# A nanobody against a putative restriction endonuclease domain from Cytophagales

The binder covers a helical stretch of the target, the loop leading into it and the neighbouring strands, a surface that mixes charged and hydrophobic side chains. The target is a putative restriction endonuclease domain-containing protein from Cytophagales, and the binder is a nanobody (VHH). Every structure and binding outcome here is computed, and none is measured.

Target sequence: MPTPVTSLTDLNLNNTYSYADYLTWQFTEVVELLRGKIMRRMGAPTDRHQALLGDLHAHFHTHLRRQACQVRIAPYDVRLPKPGRTADAAIYTVVLPDLCVICDPGKIEPRGCLGAPDLIIEIVSPRTAARDWKDKFDLYEEAGVLEYWIVLPQDNDISVFVLDETTARYRLVGEYAGPGPIPCRTLPGLNLNWADIFSENPA

Starting binder: QVQLVESGGGLVQPGGRLRLSCAASGFTSTFVFFQWYRQSPGTERELVAAIVLNLGLTDYGDSVKGRFTISRDNAKTTVYLEMNSLKPEDTATYYCSADDSGGDYWGRGTQVTVSS

The two are predicted to dock like this:
Amino acid sequence: MPTPVTSLTDLNLNNTYSYADYLTWQFTEVVELLRGKIMRRMGAPTDRHQALLGDLHAHFHTHLRRQACQVRIAPYDVRLPKPGRTADAAIYTVVLPDLCVICDPGKIEPRGCLGAPDLIIEIVSPRTAARDWKDKFDLYEEAGVLEYWIVLPQDNDISVFVLDETTARYRLVGEYAGPGPIPCRTLPGLNLNWADIFSENPA
Amino acid sequence: QVQLVESGGGLVQPGGRLRLSCAASGFTSTFVFFQWYRQSPGTERELVAAIVLNLGLTDYGDSVKGRFTISRDNAKTTVYLEMNSLKPEDTATYYCSADDSGGDYWGRGTQVTVSS
């Protein structure tokens, strides 16, 4: 029996790890794998992070009742394999987005999502390095996540990126920093307003 | 075609201040990561500061924290490096760099010399 890894400090952060390796880890730190490299989620989320996430989730959950698309919130493993490489030992990207929407039920498994969700929403933490946001942006673009929202709590702002299928590049389709509707391309019937999130959870 | 042009370098005394600018154009991505690097002869390039242009999120190298500030203009076409409390160790060629998902792009560099 291989010895479980019980401390993050026992891992060489320069190594490349697979999801098969990830499954053997028995430590409490939340980590992600970006193209096989460990990315550490530092510290617990703030109260305000949880309040914003809670309100976002409630709006998505209520809208999605009895519909094919499903919403999930962290901690929730999202595996982003290369095409045709879905064995655990062949998966090198595992992320835990704050919120995701999955419209293909075939991607939902007991251990989380296998394949790109239709929508990912992430709430910026001051403990996350600036480079990590660029790396995640590029990763979700490459993986084919159709819609990506970045919530910036200190500016009460949501930036929405939509994947242009002809170029395979994200386009910024809106920045929502004040009162008004926040359209969701993944869920056109969703009735979400900036105030529902930010006026209920002031900075 | 991405183009990056640095300016603002020069000679300054220890304790002095300088402001570097990087004028940028031609990006293909809507999400751009900018960096300032520096290099002295015979050394590897060292990260000085970075900014996610869309979000205004910043990072700094340990040797410059509290002394240097990276920022952007409102049009998001120019990135600045405000350098305060300059030391002889800050003497280097400073390069601005952008990661545009289509590749890494570099400016020509601007010389900063801190000398008494």

Residues are numbered sequentially along each chain, not by an antibody scheme. Each mutant carries one substitution in the binder and is compared with the current lead, which is initially the starting design.

## CDR loops along the target helix

D59N replaces a CDR2 aspartate that rests against target Ala129 and Ala130. The mutant plausibly binds far worse, according to the prediction. Asn59 keeps both contacts and adds a hydrogen bond to the Ala130 backbone, so the contacts do not explain the loss. The missing negative charge may matter, since target Arg131 is nearby.

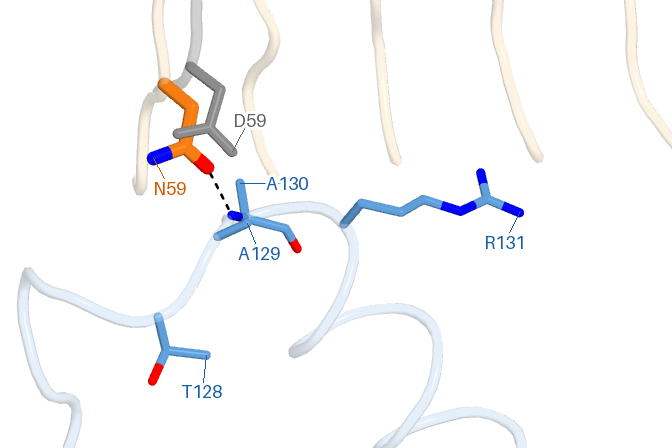
D59N beside target Ala129, Ala130 and Arg131, with the old side chain gray, the new one orange and target residues blue. Here and below, any dashes link polar atoms that lie close in one sampled model; the text goes by what most predictions agree on, which may be fewer bonds.

L57W enlarges a CDR2 leucine that lies against target Val124 and Trp133. The mutant is predicted to underperform the current lead by a wide margin. Its position on the target is uncertain, and the indole may be too bulky for this site.

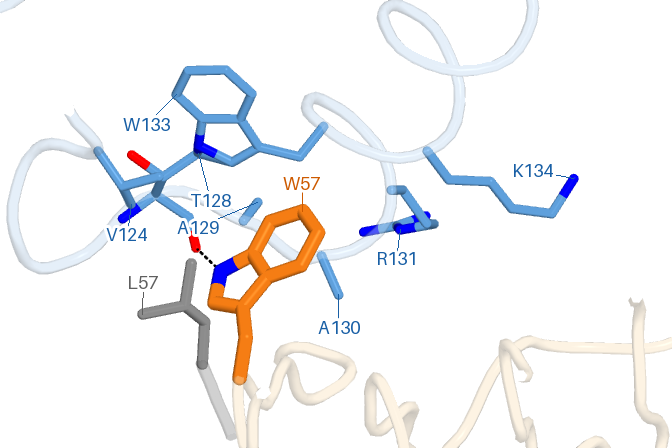
L57W with target Val124, Ala130 and Trp133.

D99V changes a CDR3 aspartate that touches target Lys134 and sits near the like-charged Asp138. The computed result points to a large loss in affinity. No reliable complex emerges. Valine removes any repulsion from Asp138, but probably gives up a more valuable attraction to the helix's basic residues.

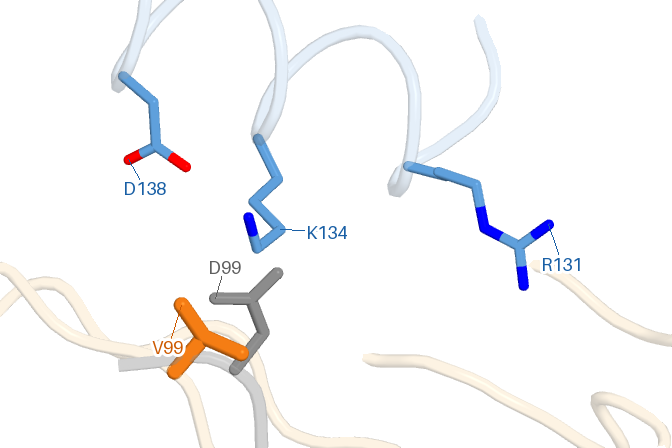
D99V with target Arg131, Lys134 and Asp138.

V52Y puts an aromatic ring in place of a CDR2 valine that contacts target Ala130. It is a large predicted loss for binding. The mutant cannot be placed with confidence, perhaps because there is little room so close to the helix.

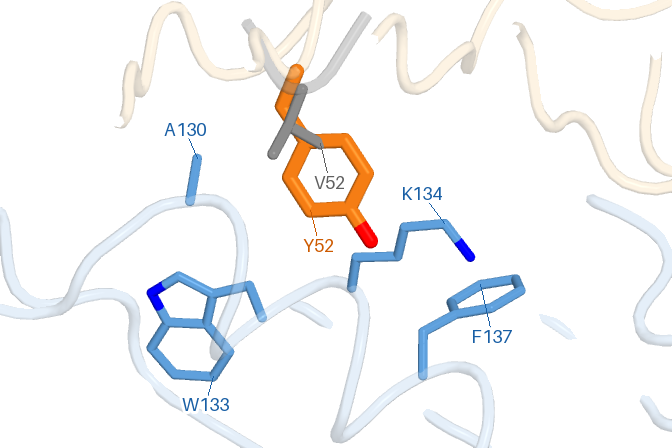
V52Y with target Ala130, Trp133 and Lys134.

F33K replaces a CDR1 phenylalanine lying across target Ala130, Arg131 and Lys134. In silico, it should sharply lower affinity. The binding geometry is unresolved. Lysine lacks the flat ring that can cover the aliphatic parts of these side chains, and it probably also repels the two basic ones.

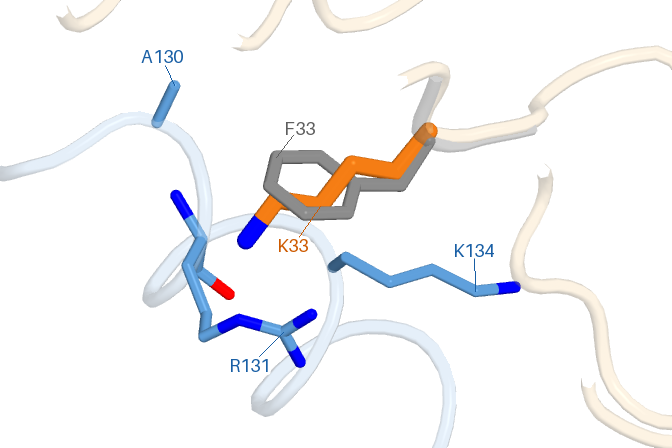
F33K, overlaid on the current lead's pose, with target Ala130, Arg131 and Lys134.

D59M gives a flexible, nonpolar side chain to the position beside target Ala129 and Ala130. Modelling suggests that it greatly hinders recognition. There is no dependable pose to inspect, but the result again fits a preference for negative charge.

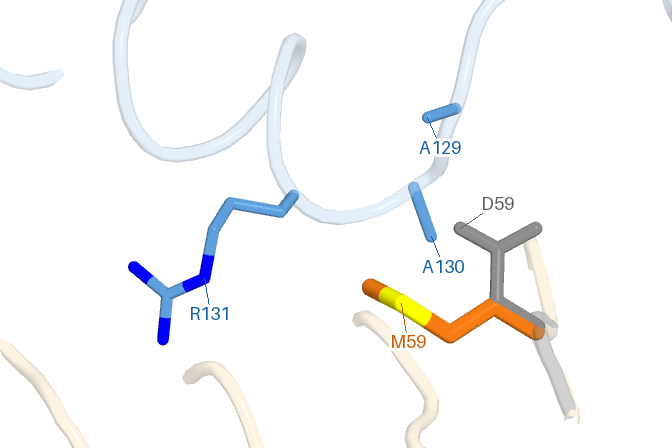
D59M, overlaid on the current lead's pose, with target Ala129, Ala130 and Arg131.

D59L swaps the same aspartate, next to the same alanines, for a hydrophobic residue of similar shape. Binding is expected to be much worse. The complex is again poorly defined, so shape alone seems unable to stand in for the carboxylate.

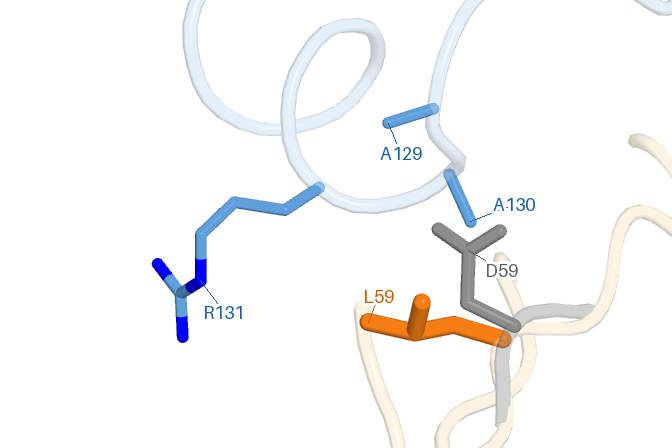
D59L, overlaid on the current lead's pose, with target Ala129, Ala130 and Arg131.

L57A trims the leucine on target Val124 and Trp133 to a methyl group. The mutant falls far behind the current lead in predicted binding. It has no convincing placement, and alanine is probably too short to reach this hydrophobic patch.

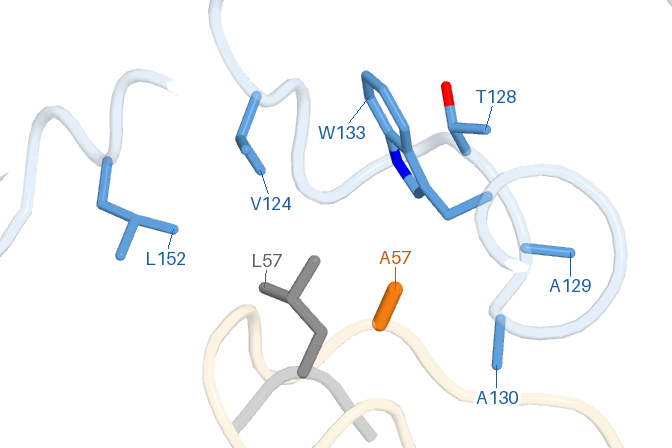
L57A with target Val124, Trp133 and Leu152.

## CDR1 and CDR2 near the target strands

T28S removes a methyl group from a CDR1 threonine that only grazes target Arg169. There is probably no real difference in computed affinity. Ser28 makes the same faint contact, as suits a peripheral position, and the current lead keeps its threonine.

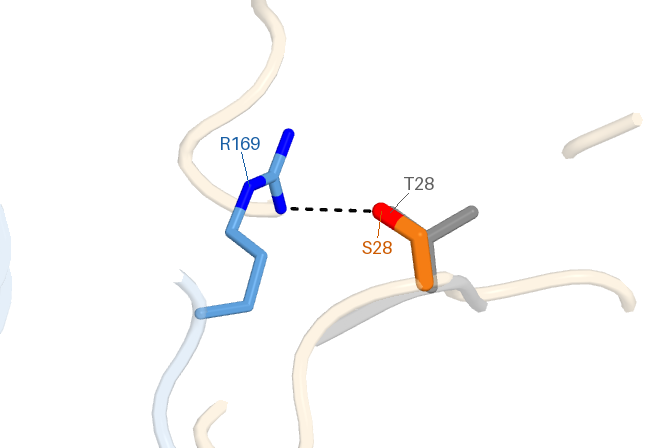
T28S beside target Arg169.

L57F brings a phenyl ring to the leucine's site on target Val124 and Trp133. It is a predicted loss for binding, though milder than with tryptophan or alanine. Phe57 keeps both partners and also reaches target Pro126, Thr128, Ala130 and Leu152. Elsewhere, binder Asp99 gains a salt bridge to target Arg169, while binder Phe33 loses target Arg131. The ring may fit only by disturbing the rest of the interface.

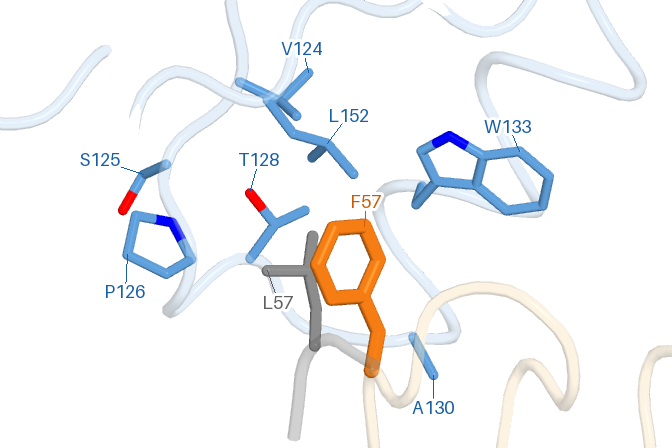
L57F with target Val124, Pro126, Thr128, Ala130, Trp133 and Leu152.

L57P replaces that leucine, still against target Val124 and Trp133, with proline. In silico, affinity should drop steeply. No trustworthy pose is found. Proline lacks leucine's reach and may also distort CDR2.

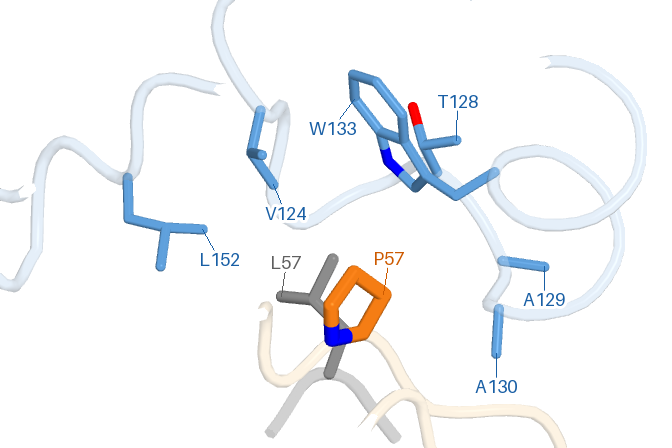
L57P with target Val124, Trp133 and Leu152.

T30P alters a CDR1 threonine that brushes target Phe161, Tyr170, Arg171 and Leu172. The model suggests that it enhances recognition. Pro30 settles against Leu172, and its nonpolar ring may both suit that surface and stiffen the loop. T30P is carried forward in the current lead.

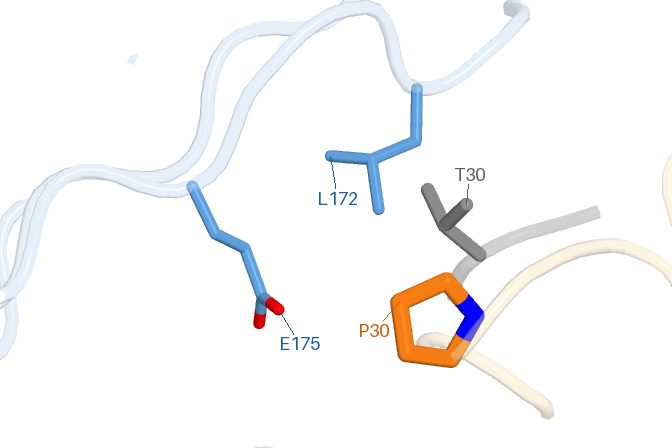
T30P, with the earlier binder overlaid on the mutant's pose, beside target Leu172 and Glu175.

## Around target Arg131 and Lys134

F33P removes the aromatic ring that spans target Ala130, Arg131 and Lys134. The mutant is predicted to bind far worse. Its pose is uncertain. As with lysine, loss of the ring's broad surface is a likely cause, and proline may strain the backbone too.

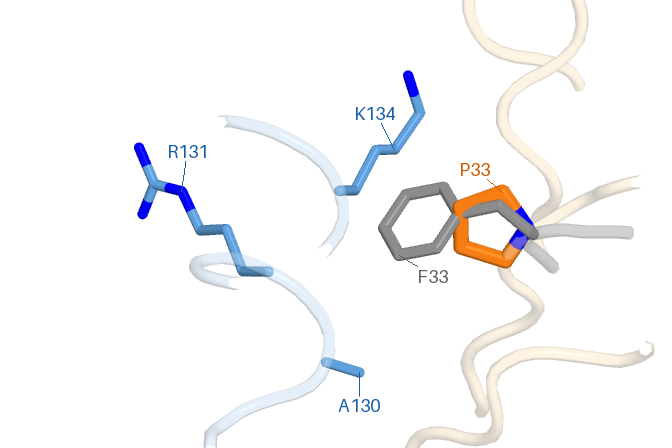
F33P with target Ala130, Arg131 and Lys134.

D59Y replaces an aspartate that, in the current lead, touches target Ala130 and Arg131, hydrogen-bonds to the Arg131 backbone and forms a salt bridge with its side chain. The mutant badly underperforms the current lead in the prediction. It yields no credible complex. Tyrosine cannot form the salt bridge, and like every other replacement tried here it lacks the negative charge.

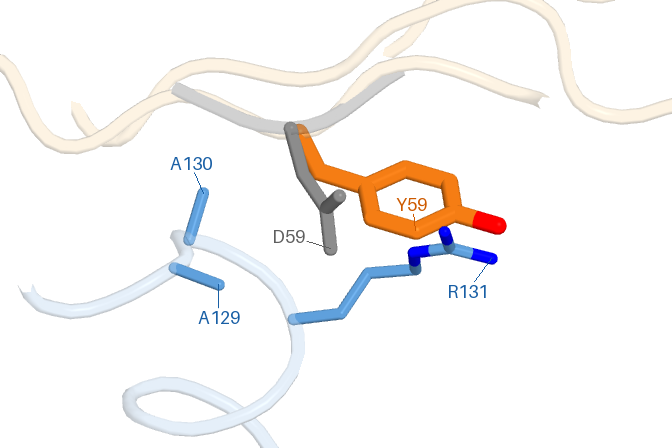
D59Y, overlaid on the current lead's pose, with target Ala129, Ala130 and Arg131.

D99E lengthens an aspartate that now both touches and forms a salt bridge with target Lys134, still close to Asp138. The likely result is a loss in modelled affinity. Glu99 has the same contacts, so they do not account for the decline. The longer side chain may hold its charge less favorably.

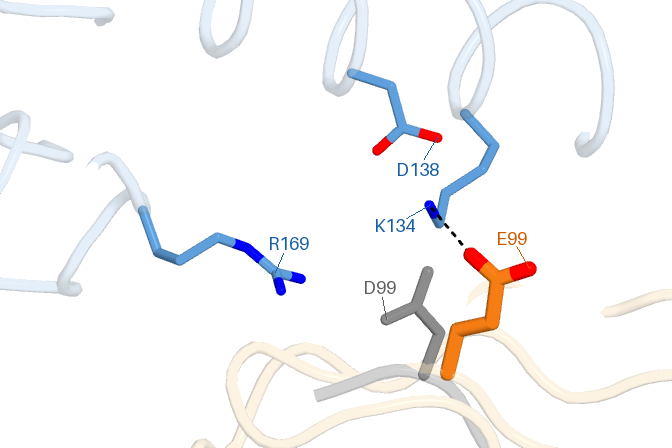
D99E with target Lys134, Asp138 and Arg169.

## The strand face and adjoining helix

N54L replaces a CDR2 asparagine that hydrogen-bonds to target Glu175. It is a predicted gain for binding. Leu54 gives up that bond and lies against target Phe161 and Leu172, and the pose shifts. Binder Pro30 now reaches Phe161, and binder Phe31 gains packing and a backbone hydrogen bond with target Lys134. Meanwhile binder Phe31, Leu47 and Val52 lose contact with target Ser159, Arg131 and Trp133, respectively. Covering the hydrophobic strand face is probably worth more than the polar bond. N54L joins T30P in the current lead.

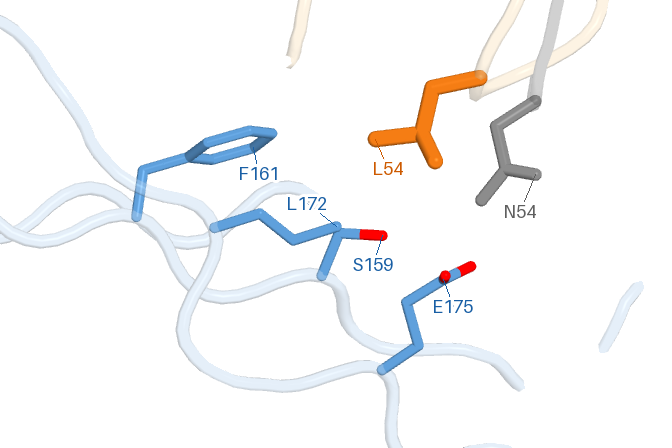
N54L with target Ser159, Phe161, Leu172 and Glu175.

D99T neutralizes an aspartate that, in the shifted pose, forms a salt bridge with target Arg131, touches Lys134 and remains near Asp138. In silico, it should weaken binding greatly. Thr99 still touches Lys134, but the salt bridge is gone. Binder Phe31 also loses its backbone hydrogen bond to Lys134 and its contacts with target Ile150 and Phe161. Together with the valine and glutamate mutants, this suggests that charge matters most here and length second.

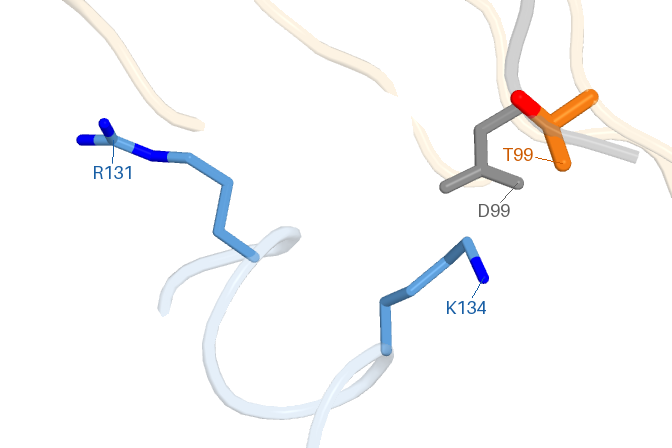
D99T with target Arg131 and Lys134.

F31M replaces a CDR1 phenylalanine that contacts target Trp133, Lys134, Phe137, Ile150 and Phe161, and makes a backbone hydrogen bond with Lys134. Modelling suggests that it improves recognition. Met31 keeps that bond but packs only against Phe137 and Phe161, while binder Pro30 gains Phe137. Binder Leu55 loses a backbone hydrogen bond to target Arg127, and binder Leu57 loses target Arg127 and Ala130. These contacts do not readily explain the gain, though a flexible side chain may fit more easily against the aromatic rings. F31M is kept.

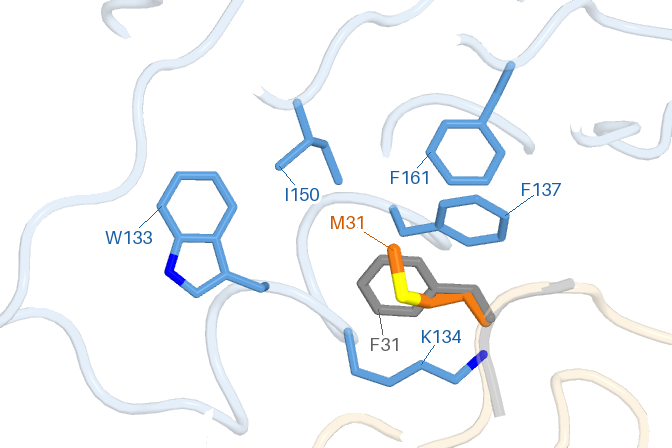
F31M with target Trp133, Lys134, Phe137, Ile150 and Phe161.

## The whole interface

The best design combines T30P, N54L and F31M. It is predicted to bind far better than the starting design, and its modelled interface is confident.

Final binder: QVQLVESGGGLVQPGGRLRLSCAASGFTSPMVFFQWYRQSPGTERELVAAIVLLLGLTDYGDSVKGRFTISRDNAKTTVYLEMNSLKPEDTATYYCSADDSGGDYWGRGTQVTVSS

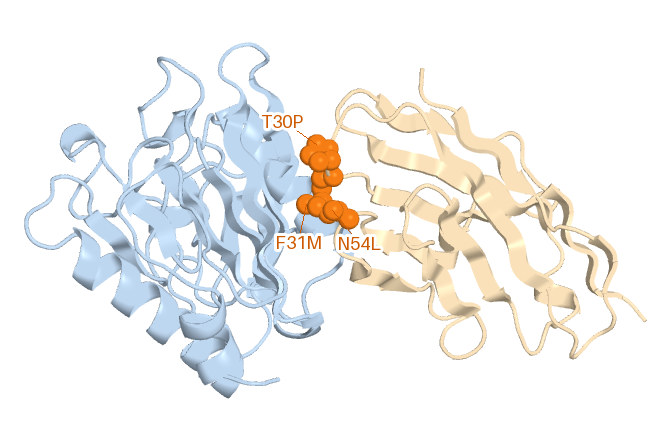
The final complex, with the target pale blue, the binder pale orange and the side chains that differ from the start shown as orange spheres.

The predictions favor nonpolar side chains over the patch formed by target Phe137, Phe161 and Leu172, supplied by binder Pro30, Met31 and Leu54. Next to it, binder Leu57 covers target Val124, Trp133 and Leu152, and leucine fares better there than the larger and smaller residues tried. Along the helix, they favor aromatic Phe33 across target Ala130, Arg131 and Lys134, and compact Val52 against Ala130.

They also favor aspartate at binder positions 59 and 99, near the helix's basic residues. In the final model, Asp59 hydrogen-bonds to the target Ala130 backbone and Asp99 forms a salt bridge with target Arg131. Binder Leu55, on target Ile150 and Leu152, and binder Ser101, hydrogen-bonded to target Lys134 and Asp138, also contribute contacts but are untested.

The changes to avoid, by these predictions, are neutralizing either aspartate, lengthening Asp99, placing aromatic rings at 52 or 57, shortening Leu57, and replacing Phe33 with lysine or proline. Additional contacts alone are a poor guide to predicted affinity on this surface.